Designing a minibinder against a Flavobacteriaceae outer membrane beta-barrel protein

The surface covered by this binder was a largely hydrophobic stretch of beta strands, rich in aromatic and branched side chains, with aspartates at its edges and a helical segment alongside. It belongs to an outer membrane protein beta-barrel domain-containing protein from Flavobacteriaceae.

Target sequence: MTKRIFIITSLLFASIFTVQAQEISEHAIGLRLSESNGFWAEASYQARLSSNTRAELDLGVQGRNSFNAVKLTGIYQWVFNIDGGLNWYVGPGIGGGLVDYDNNLDNRDDIETFGFVTGDVGIEFNFDFPLLISLDFRPEIYFDDYTNDDIIFNLGLSARYKF

Starting minibinder, 81 residues: DIEERIANLEQSLGPLKSLQEIVQKAYEDYMKEMEEDGEDEKDIKKVAIVYISVQASLSIIQLVIEKALEKLLKELEEEEQ

All structures here, and all gains, losses and ties in binding, were computed rather than measured.

The binder's first helix initially lay against target Phe80 through Asp83, Trp88 and the target's N-terminal segment. Its second helix covered strand residues including target Val121, Phe137 and Phe153. Each variant was made from the best design so far, which I call the working design.

Engineered into the starting design, Arg5Gln+Ser18Lys was predicted to loosen binding greatly. In the first helix, binder Arg5 had formed a salt bridge with target Asp83, while binder Ser18 only grazed target Ile16. The variant could not be placed reliably on the target. Losing the charge pair is a plausible cause, but neither mutation was tested alone. Both were discarded.

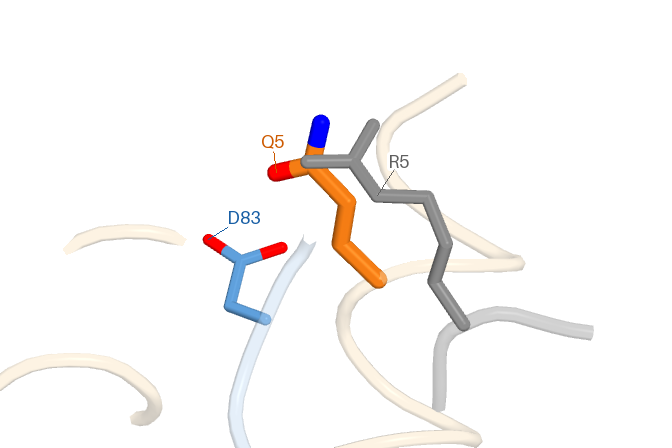
Arg5Gln beside target Asp83, with the old side chain in gray, the new one in orange and the target residue in blue. The close-ups each come from a single predicted structure, whose polar contacts are dashed; the description keeps to bonds found in a majority of the models.

With Lys46Gly, modelled binding went down sharply. Binder Lys46, in the second helix, had only brushed target Asp150, yet the variant had no dependable bound structure. Glycine removes a positive charge near that aspartate and tends to destabilize helices, so either effect may have contributed. The lysine stayed.

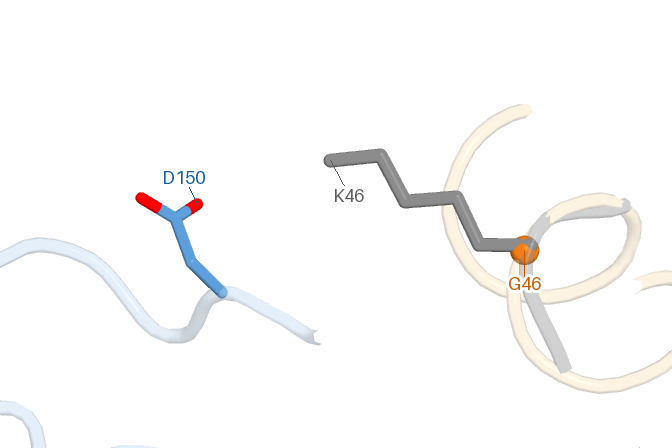
Lys46Gly near target Asp150, with the variant laid onto the earlier design's pose.

For Ile22Phe+Ser57Ala, predicted binding was higher. Binder position 22 exchanged contacts with target Leu12 and Ile16 for one with target Phe13, while binder position 57 shifted from target Val121 to Phe137. Pairing aromatic rings and removing a hydroxyl from a greasy patch could each have helped. The pair entered the working design.

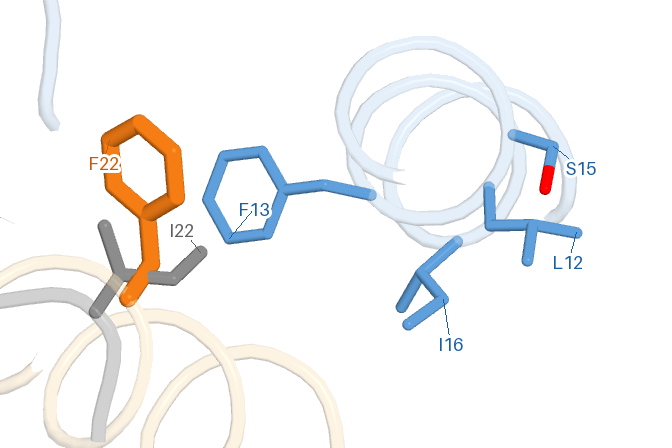
Ile22Phe among target Leu12, Phe13, Ser15 and Ile16.

Ser12Asn+Pro15Ala improved the computed affinity and was also kept. Binder Asn12 retained the serine's hydrogen bonds to target Trp88 and the backbone of target Asn81. Binder Ala15, like the proline, rested on target Phe17 and Phe80. Nearby, binder Asn8 traded its earlier bond with target Asn81 for bonds to the backbone of target Asn81 and Ile82, and binder Ile65 reached target Trp88. Removing a proline may have let the first helix settle better, although the asparagine could also have been responsible.

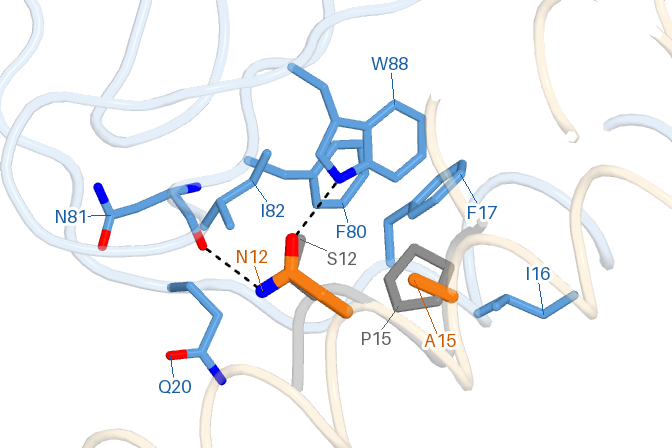
Ser12Asn+Pro15Ala with target residues including Phe17, Phe80, Asn81 and Trp88.

The binder with Val47Ala was predicted to be comparable to the working design. Binder Val47 had skimmed target Ile151, and alanine made no consistent contact, suggesting that this touch mattered little. The mutation was not adopted.

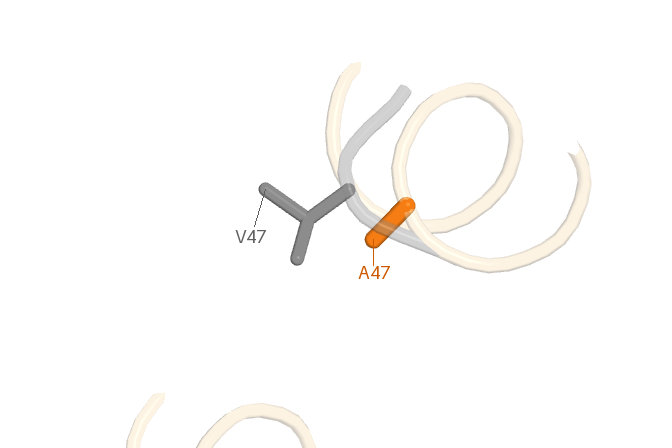
Val47Ala, with no target residue close enough to draw.

Introduced into the working design, Leu19Val tightened modelled binding and was carried forward. Binder Leu19 had sat against target Phe13, Trp88 and Val90, whereas the valine in this model touched only Val90. A smaller hydrophobic side chain may have fitted more easily, but the contacts alone did not explain the gain.

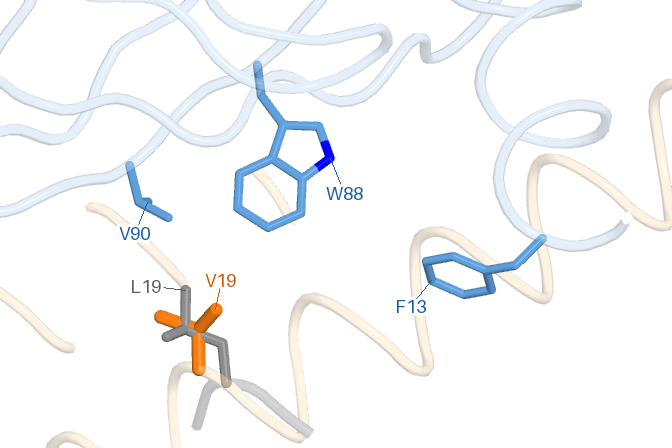
Leu19Val beside target Phe13, Trp88 and Val90.

What happened with Asp43Asn+Lys46Tyr was that predicted binding fell steeply. Binder position 43 had no lasting target contact before or after, and binder Tyr46 lay on target Ile151 as the lysine by then did. Farther along the helix, binder Ile65 lost target Trp88. Together with the glycine result, this suggested that the lysine's charge mattered, though Asp43Asn could have shared the blame. Neither mutation was kept.

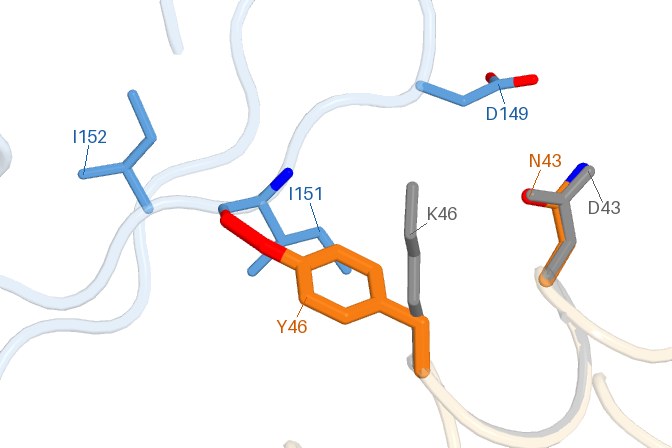
Asp43Asn+Lys46Tyr near target Asp149, Ile151 and Ile152, with the old binder laid onto the new pose.

For Asn8His+Tyr30His, computed binding was much lower, and the pair was dropped. Binder His8 bonded to target Asn81, including its backbone, but lacked the asparagine's bond to the backbone of target Ile82. Binder position 30 had no stable contact in either form. A compact amide may suit that stretch of backbone better than a ring, although position 8 was not tested separately.

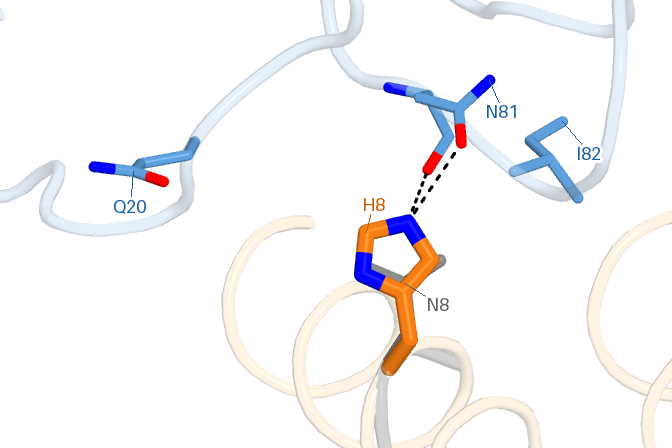
Asn8His near target Gln20, Asn81 and Ile82, with the old binder laid onto the new pose.

Leu9Val raised the expected affinity and joined the working design. Binder Val9 still leaned on target Ile82, and binder Asn12 now did too. The shorter side chain perhaps let this part of the helix sit closer to the strand while keeping a hydrophobic contact.

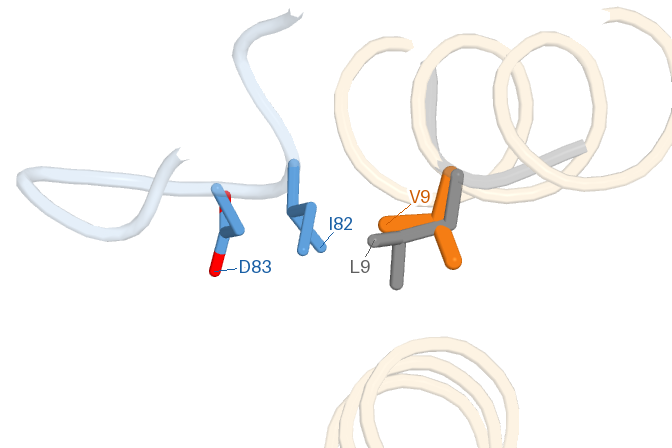
Leu9Val beside target Ile82 and Asp83, with the old binder laid onto the new pose.

The binder with Val9Glu was a weaker predicted hit than the working design. Binder Glu9 still met target Ile82, but binder Asn8 lost its bond to that residue's backbone and binder Asn12 lost its packing there. At target Pro139, binder Val54 took over from Val50. A carboxylate probably sat poorly against an isoleucine and beside target Asp83, so valine remained.

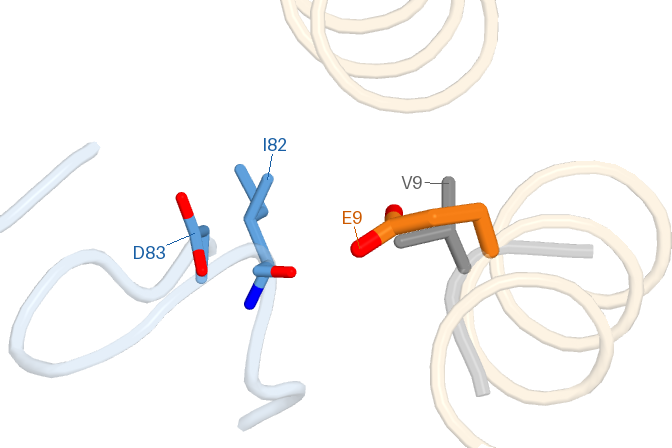
Val9Glu beside target Ile82 and Asp83.

Built into the working design, Lys42Glu preserved modelled binding. Neither side chain at this second-helix position engaged the target consistently, which may be why a charge reversal was tolerated. It was not retained.

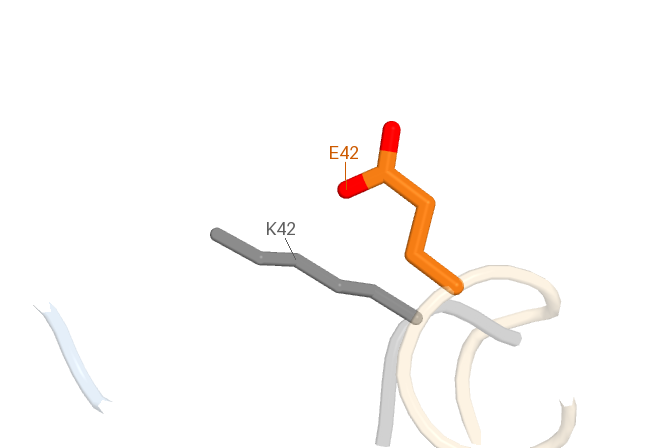
Lys42Glu, with no target residue within drawing distance.

With Gly14Glu, predicted binding stayed put. Glutamate generally suits a helix better than glycine, but this first-helix position held no persistent target contact either way. The working design kept its glycine.

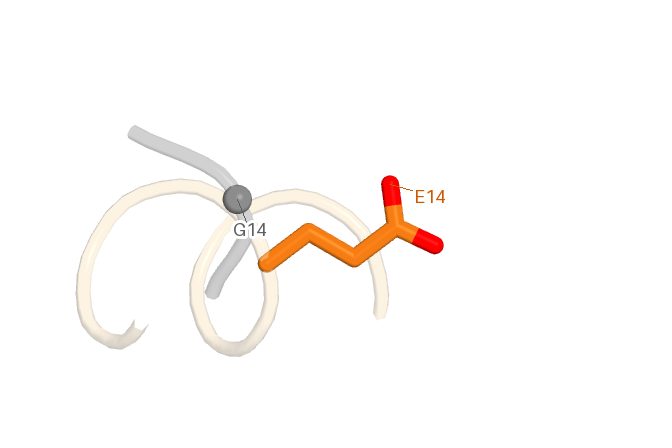
Gly14Glu, with no target residue near enough to show.

For Leu16Val, computed binding was steady. Both side chains at binder position 16 rested against target Trp88, so the smaller hydrophobic group apparently served the ring about as well. Leucine stayed in place.

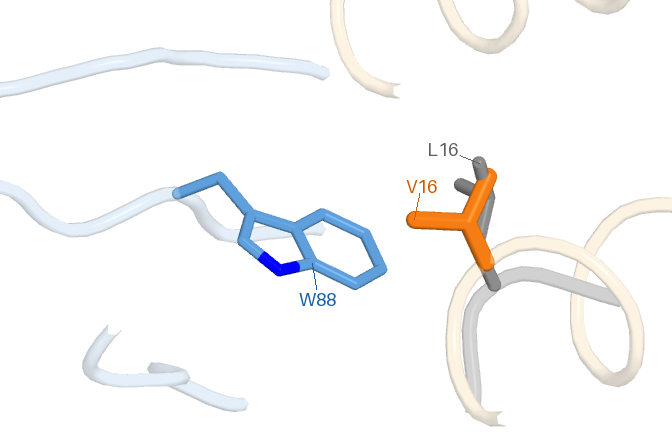
Leu16Val against target Trp88.

Ser59Gly left predicted affinity about as it was and was set aside. Binder position 59 had no regular partner on the target before or after. Glycine was thus tolerated here in the second helix, hinting that its cost at position 46 involved more than flexibility.

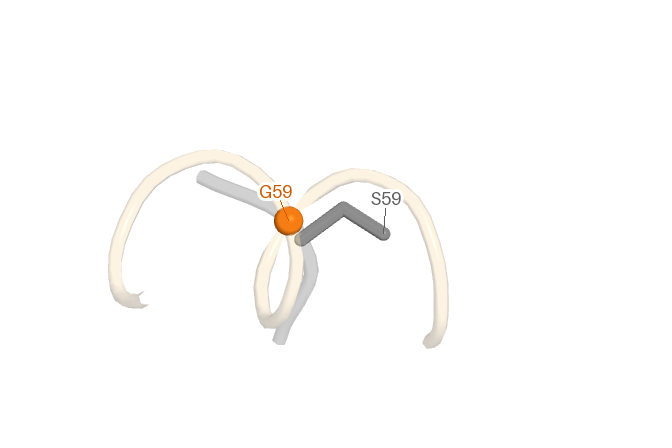
Ser59Gly, with no target residue close enough to appear.

The binder with Glu33Gln was modelled as a comparable hit and was not taken forward. Neither residue at this first-helix position kept hold of the target, so removing the charge had no evident interaction to disturb.

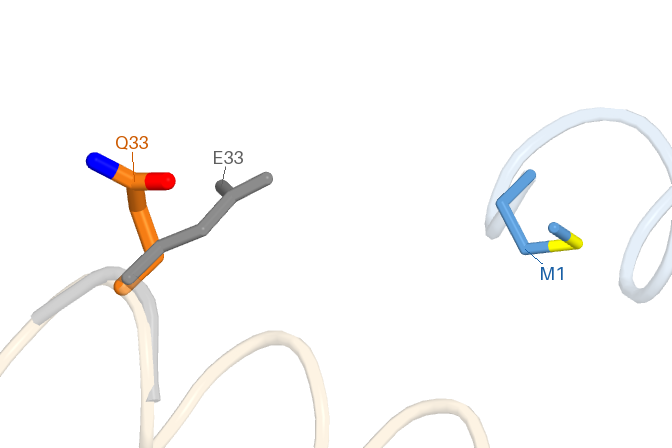
Glu33Gln with target Met1.

Added to the working design, Ser18Gly+Leu72Val maintained predicted binding. Binder position 18 had no consistent contact in either version, and binder position 72 only grazed target Asp83 as leucine or valine. Both appeared peripheral, and neither mutation was kept.

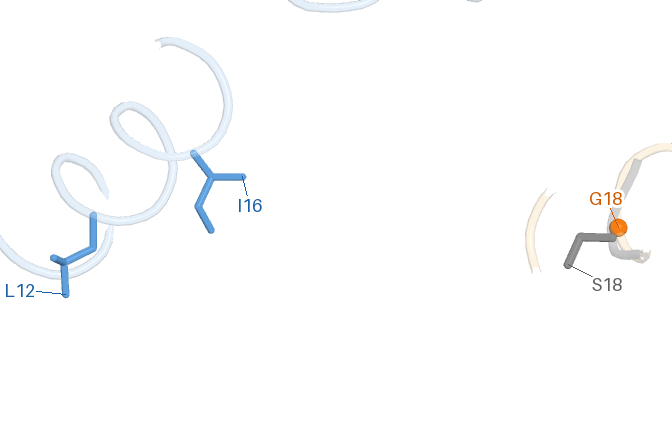
Ser18Gly near target Leu12 and Ile16.

The best design overall carried Leu9Val+Ser12Asn+Pro15Ala+Leu19Val+Ile22Phe+Ser57Ala. It was predicted to bind far better than the start, with a confidently modelled interface.

Final sequence: DIEERIANVEQNLGALKSVQEFVQKAYEDYMKEMEEDGEDEKDIKKVAIVYISVQAALSIIQLVIEKALEKLLKELEEEEQ

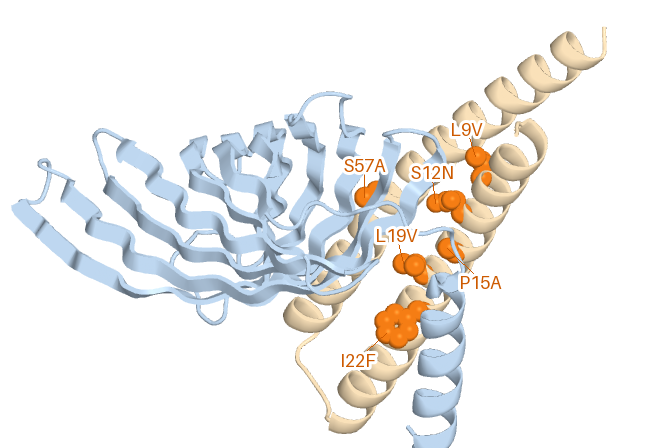
The whole final complex, with the target in pale blue, the binder in pale orange and side chains that differ from the start as orange spheres.

The predictions favored a hydrophobic binding face with polar anchors at its ends. At one end, binder Arg5 paired with target Asp83, binder Asn8 bonded to the backbone of target Asn81 and Ile82, and binder Asn12 bonded to target Trp88 and the Asn81 backbone. At the other, binder Lys46 formed a salt bridge with target Asp150 in the final model, despite the like charge of binder Asp43 near that aspartate.

Along the first helix, the models favored compact hydrophobic residues and one aromatic. Binder Val9 sat on target Ile82, Ala15 on target Phe80, leucine or valine at 16 on target Trp88, and Phe22 on target Thr9 and Phe13. Binder Val19 ultimately reached target Phe13, Trp88 and Val90. On the second helix, binder Ile49, Val50, Ser53, Ala57, Leu58, Ile61, Val64 and Ile65 covered the strands with small or aliphatic side chains, though of these only position 57 was varied.

The predictions argued against replacing binder Lys46 or placing an acid at position 9 and, less certainly because those mutations came in pairs, against giving up Arg5 or Asn8.